Sequence variants of a minibinder against Ribonuclease 3

The target is the RNase III domain of Ribonuclease 3 from Nitratidesulfovibrio vulgaris.

Target sequence: VDELQKTIGHRFGDMELLLTAMTHSSWANEQAVPVEHNERLEFLGDAVLELCVSEELFRRFPSAREGDLTRMRSRLVSKPSLEGVARELRLDMSLRLGKGEESQGGRERGSLLSDALEAMLGAVFLDAG

Starting binder sequence: SARAAFPRRARRALRKARANGGVVLDADENELLQIFFDYVLSPEVDPGEEESEEEQEVIADILAMLILFIIQEAIRRRQ

Structure prediction before any mutation:
């Protein structure tokens, strides 16, 4: 967790946001009390990611046509791309999974990793304000 | 051609970025972004055409580093 914060360049003021971002619904559903999982943060993070990539492309390539920017963005925010980033950040090691999901290989599943990355971005956005 | 040179250019730039400690990106990753978009926008690259195995390997590595760079820059700008 501390290494993750250093790598992304953000130190959480509300660590519960990061914890929630790393919480798959399978883990939350196993708890005796209601525990929030990462799906709403993923929803927010999807929009945050699109905005961040769009902004960077806009700033860096001021002469690119809209169609070129769209092609670039599609390549950058593809599922394989997000999965790769999540693995580089070792989000698999931070992810909280229920026992069934764990035994079925969920910790290595690309979709769960990409979802966690987006959820983490949503959490950063909320924490940073 | 720009397409033919892409894997070599990209590998060179990736090696430089990795020598700087892995996931965190800097000025060398700006070069990576330019190299990648020169490739994507090259007239020789057809969106419907399959990329070679060599191209696919390099592209996966580039994408992971570029997205992280972009995330870090977005965070920096909000501070």
């Amino acid at each position: 967790v501390d290494e993750l914060q250093k790598t992304i360049g953000h130190r959480f003021g509300d660590m519960e946001l990061l914890l929630t971002a790393m919480t798959h619904s399978s883990w939350a559903n196993e708890q005796a009390v209601p525990v929030e999982h990462n799906e709403r943060l993923e929803f927010l993070g999807d929009a945050v990611l699109e905005l961040c990539v769009s902004e960077e492309l806009f700033r860096r390539f001021p002469s690119a046509r809209e169609g070129d920017l769209t092609r670039m963005r599609s390549r950058l925010v593809s599922k394989p791309s997000l999965e790769g980033v999540a693995r580089e950040l070792r989000l698999d090691m931070s992810l909280r999974l229920g026992k069934g999901e764990e035994s079925q290989g969920g910790r290595e599943r690309g979709s769960l990793l990409s979802d966690a990355l987006e959820a983490m971005l949503g959490a950063v956005f909320l924490d940073a304000g | 051609s720009a397409r033919a040179a892409f894997p070599r250019r990209a590998r060179r730039a990736l090696r430089k970025a990795r020598a700087n400690g892995g996931v965190v990106l800097d000025a060398d990753e700006n070069e990576l972004l330019q190299i990648f978009f020169d490739y994507v926008l090259s007239p020789e690259v057809d969106p419907g055409e399959e990329e070679s195995e060599e191209e696919q390997e390099v592209i996966a590595d580039i994408l992971a580093m570029l997205i992280l760079f972009i995330i870090q820059e977005a965070i920096r700008r909000r501070q």

All structures and effects on binding described here are a model's predictions, plausible perhaps, but not measured.

The first trial makes the edit P47->D in a loop of the binder, and the predicted effect is neutral. The proline only grazes the target's R71, and the aspartate finds no lasting partner despite its opposite charge. The starting design remains the current lead.

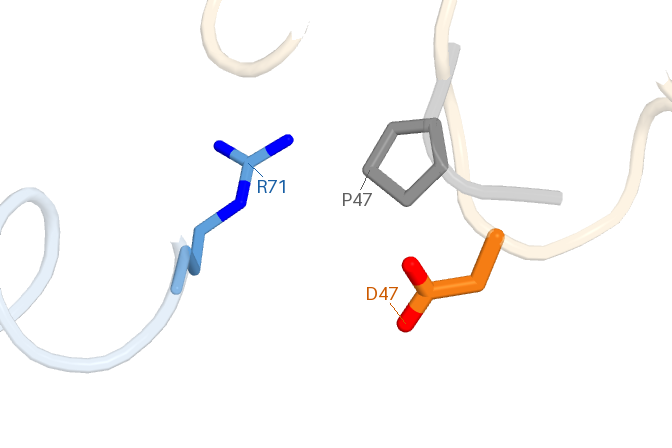
P47->D beside target R71, with the old side chain in gray, the new one in orange and the target in blue. Only one of the repeated predictions is pictured each time, with dashes for its possible hydrogen bonds; the text counts only contacts that most of the models share.

A64->T, in the binder's third helix, leaves the prediction about where it was and is not kept. Alanine and threonine both rest against the target's V85, which suggests room for a slightly larger side chain but no reward for it.

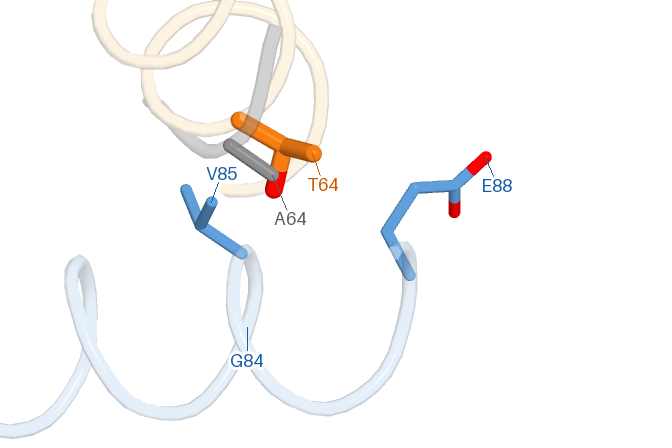
A64->T with target G84, V85 and E88.

The next trial combines L41->H in the second helix with L63->D in the third. Its predicted effect is negative, and the pair is dropped. Histidine keeps the leucine's contact with target D68 and adds a hydrogen bond to its backbone. Aspartate likewise stays against target L76 and S81 and hydrogen bonds to the serine. Burying a charge beside L76 may cost more than these bonds repay, though the trial does not separate the edits.

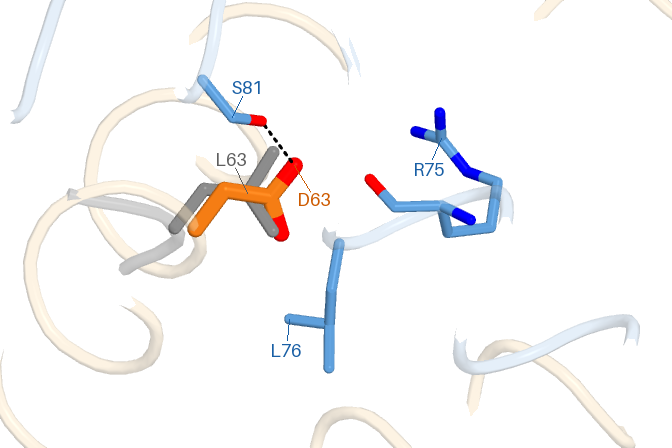
L63->D with target R75, L76 and S81.

For L66->P with L68->R, both in the third helix, the predicted effect is strongly negative, and neither is kept. In the current lead these leucines touch target L76 and T7 respectively, whereas the variant cannot be placed reliably on the target. Proline lacks the amide hydrogen that a helix needs, and arginine replaces a nonpolar contact with a charge, so either could be responsible.

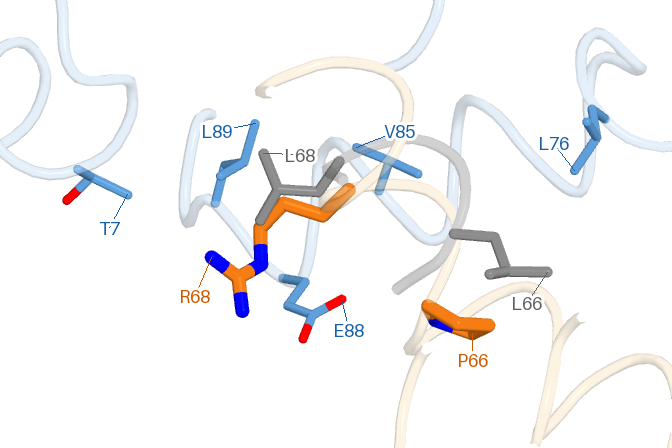
L66->P and L68->R with target T7, L76, V85, E88 and L89.

Q34->I, in the second helix, has a neutral predicted effect. Isoleucine settles against target F61, which the glutamine scarcely reaches, and binder V40 gains packing with target R71. The added nonpolar contact apparently counts for little, and the current lead stands.

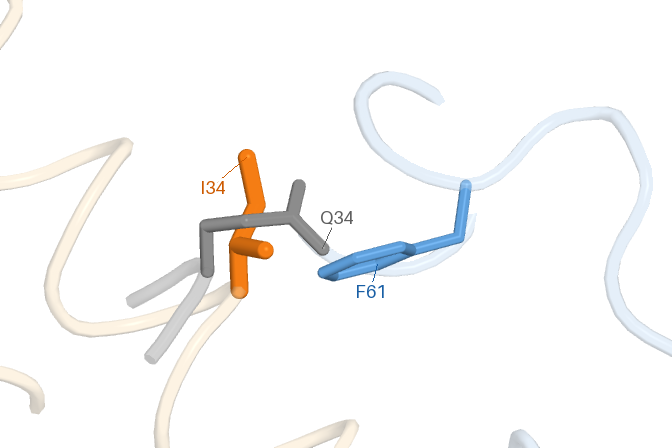
Q34->I beside target F61.

Pairing L33->I with Q34->I makes no appreciable difference to the prediction, so both are set aside. Binder position 33 still lies against target R60 and F61, and I34 again reaches F61. This patch seems to accept either branching of the aliphatic side chain.

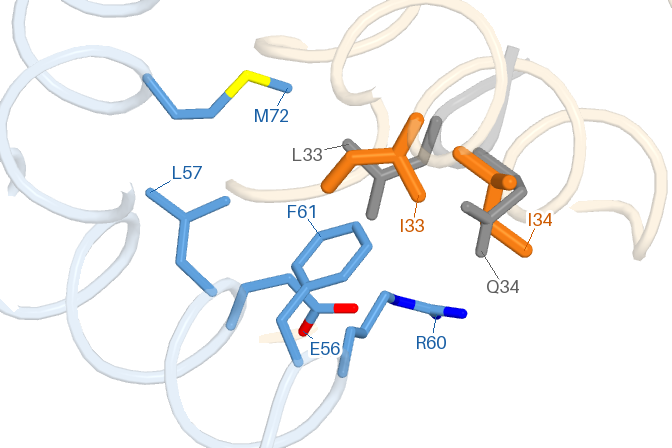
L33->I and Q34->I with target E56, L57, R60, F61 and M72.

V40->S in the second helix and I70->L in the third together come out neutral in the prediction. The valine's backbone hydrogen bond to target R71 gives way to serine packing against M72. Where isoleucine touches target C52, V53 and E56, leucine retains only C52. The binder shifts, taking its L66 and I67 off target L76 while its I59 arrives there and its L25 meets target R60. Gains and losses may cancel, and the edits are not retained.

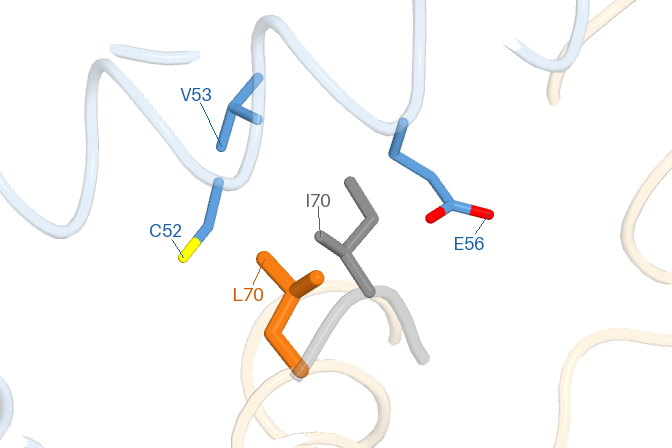
I70->L with target C52, V53 and E56, the old binder overlaid on the new pose.

Back in the binder's loop, P47->E has a neutral predicted effect and is left behind. Glutamate is longer than the aspartate tried earlier, yet it too forms no stable contact where proline brushes target R71. Binder V40 merely trades its backbone hydrogen bond to that arginine for packing.

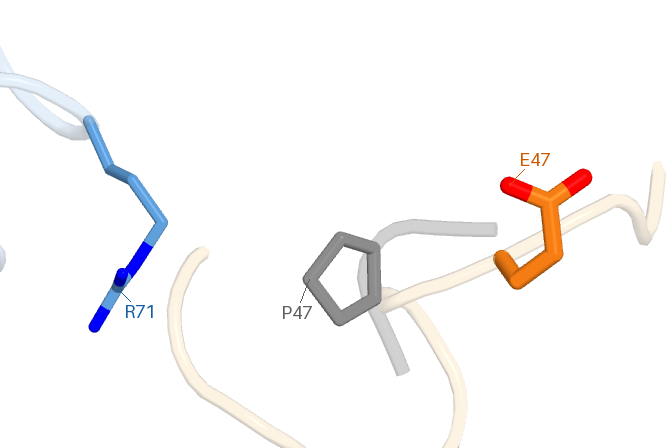
P47->E beside target R71.

With I75->S, near the end of the third helix, the predicted effect is positive. Isoleucine lies against target H10 and V124. Serine keeps the H10 contact and forms hydrogen bonds to H10 and the backbone of G9, so a small hydroxyl group plausibly suits this target loop better. The pose also moves: binder R18 gains a salt bridge to target E88 and binder D46 a backbone hydrogen bond to target R75, while binder L66 and I67 leave target L76. Some of the benefit may come from this rearrangement. The variant becomes the current lead.

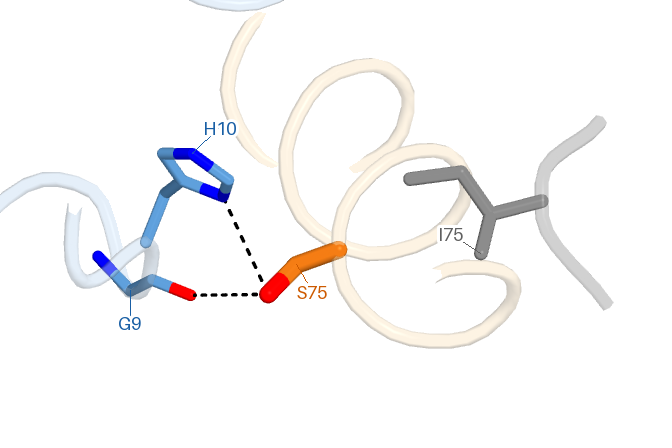
I75->S with target G9 and H10, the old binder overlaid on the new pose.

N30->S, in the second helix, is predicted to be neutral and is not adopted. Asparagine and serine each hydrogen bond to target R60, so either small polar group appears to serve.

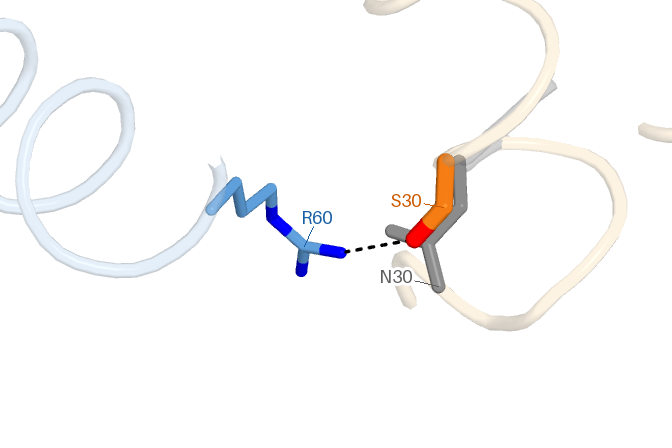
N30->S beside target R60.

The edit A64->P has a negative predicted effect and is discarded. Proline keeps the alanine's contact with target V85 and adds G84, but the binder moves. Although its L66, L68 and F69 pick up contacts, its R18 loses the salt bridge to target E88, and its D46 and P47 lose backbone hydrogen bonds to target R75. Since threonine was tolerated here, distortion of the helix is a likelier cause than size.

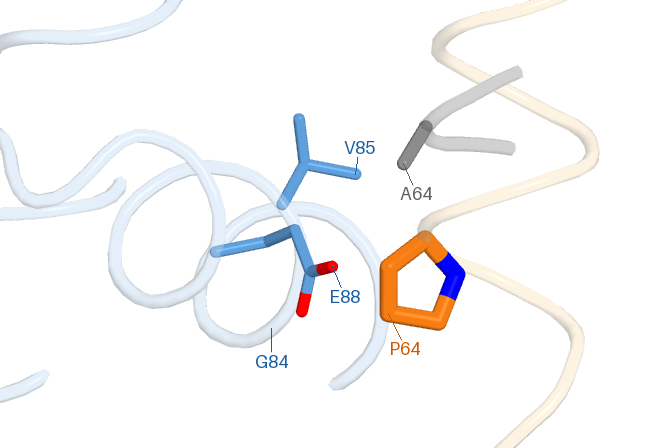
A64->P with target G84, V85 and E88.

When F36->L in the second helix accompanies D61->F in the third, the predicted effect is negative, and the current lead stays. Binder F36 spans target M72, R75 and L76, whereas leucine misses R75, perhaps forfeiting a favorable pairing of aromatic ring and arginine. At binder position 61, phenylalanine removes a negative charge near target E88 but finds no consistent partner, possibly leaving a nonpolar ring exposed. Either edit could account for the loss.

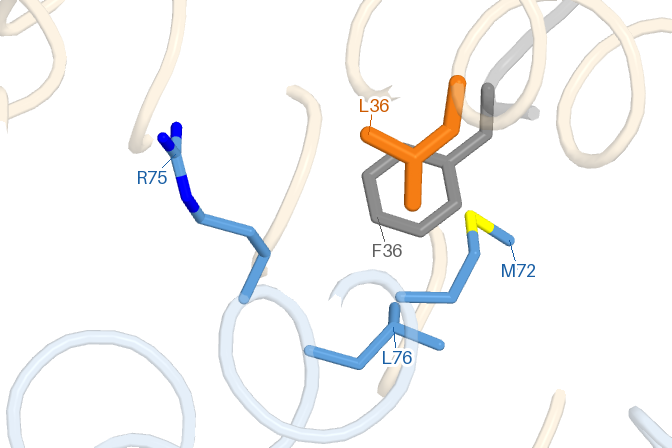
F36->L with target M72, R75 and L76.

Next come L33->Q in the second helix and R78->G at the end of the third, with a neutral predicted effect. Glutamine stays against target R60 and F61 and adds a hydrogen bond to R60, while binder N30 loses its own. Glycine gives up the arginine's salt bridge to target D127, its hydrogen bond to the R11 backbone and most of its contact with A128. The contacts do not explain why these losses cost so little. Neither edit is carried forward.

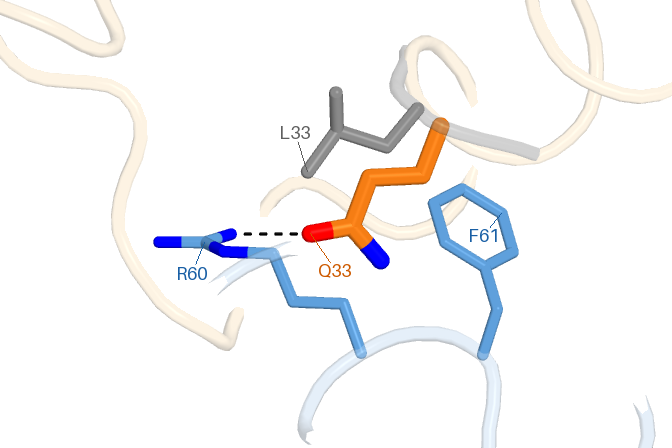
L33->Q with target R60 and F61.

For L63->M, in the third helix, the predicted effect is positive. Leucine touches target L76, S81 and V85, and methionine exchanges S81 for L49. Its longer, flexible chain probably fits this nonpolar patch better, a reading consistent with the earlier decline of the variant carrying aspartate here. Elsewhere, binder D26 and N30 gain hydrogen bonds with target R60, while binder V40, Q56 and I59 lose contacts. M63 joins S75 in the current lead.

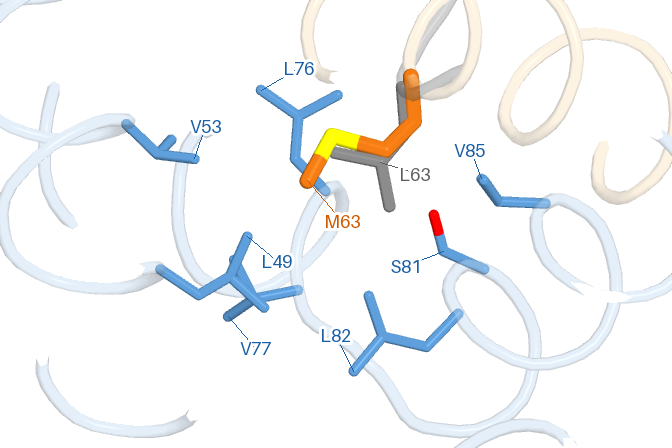
L63->M with target L49, V53, L76, V77, S81, L82 and V85.

Combining E29->V in the second helix with D61->G in the third gives a positive predicted effect, and both enter the current lead. Valine rests against target R60, which glutamate hardly reaches, and glycine removes the like charge beside target E88. Binder D26 gains salt bridges to target R59 and R60, binder L33 moves from R60 to target L57, and binder N30 loses some contact with R60. Better packing and less repulsion may both help, but the edits are not separated, and removing the same charge did not suffice in the trial with D61->F.

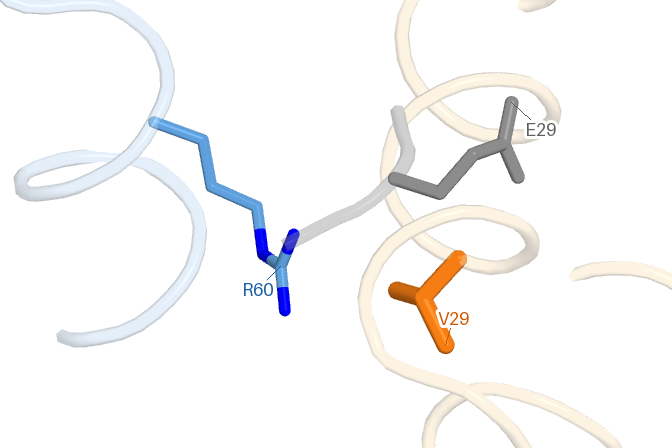
E29->V beside target R60, the old binder overlaid on the new pose.

P47->E is tried again on this background, and the predicted effect is neutral. Proline now lies against target R71 and makes a backbone hydrogen bond to R75, whereas glutamate holds on to neither. Binder D46 and E49 also lose their backbone bonds to target R75, which suggests that these loop contacts contribute little. The edit is not kept.

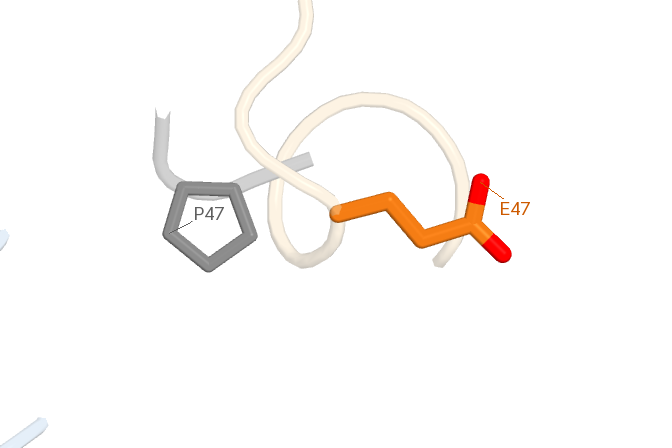
P47->E with the old binder overlaid on the new pose and no target residue near enough to draw.

The best design overall carries E29->V, D61->G, L63->M and I75->S. It ranks far above the starting design in the predictions, and its interface is modelled with confidence.

Final binder sequence: SARAAFPRRARRALRKARANGGVVLDADVNELLQIFFDYVLSPEVDPGEEESEEEQEVIAGIMAMLILFIIQEASRRRQ

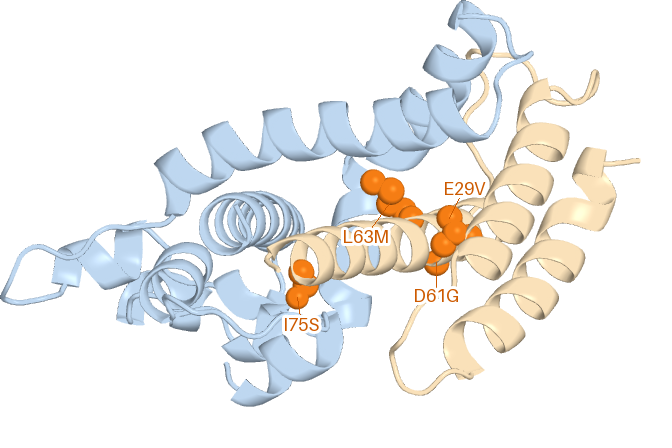
The whole final complex, with the target in pale blue, the binder in pale orange and the side chains that differ from the start as orange spheres.

The predictions favor a binder whose second and third helices present a broad nonpolar face. In the second, L33, F36 and F37 cover target L57, F61, M72 and L76, and an aromatic ring is the safer choice at position 36. In the third, methionine is preferred at position 63, against target L49, V53, L76 and V85, with aliphatic L66, I67, L68, I70 and I71 extending the face. Polar groups border it: a small hydrogen-bonding side chain at position 75 meets target H10, D26 pairs with target R59 and R60, and R18 pairs with target E88. Valine at position 29 and glycine at 61 are favored together over the original acidic residues.

The predictions show little preference among the side chains tried at binder positions 30, 34 and 47. They disfavor proline within the third helix and, on the weaker evidence of paired edits, a charge at position 63 or 68, histidine at 41 and a bulky nonpolar ring at 61.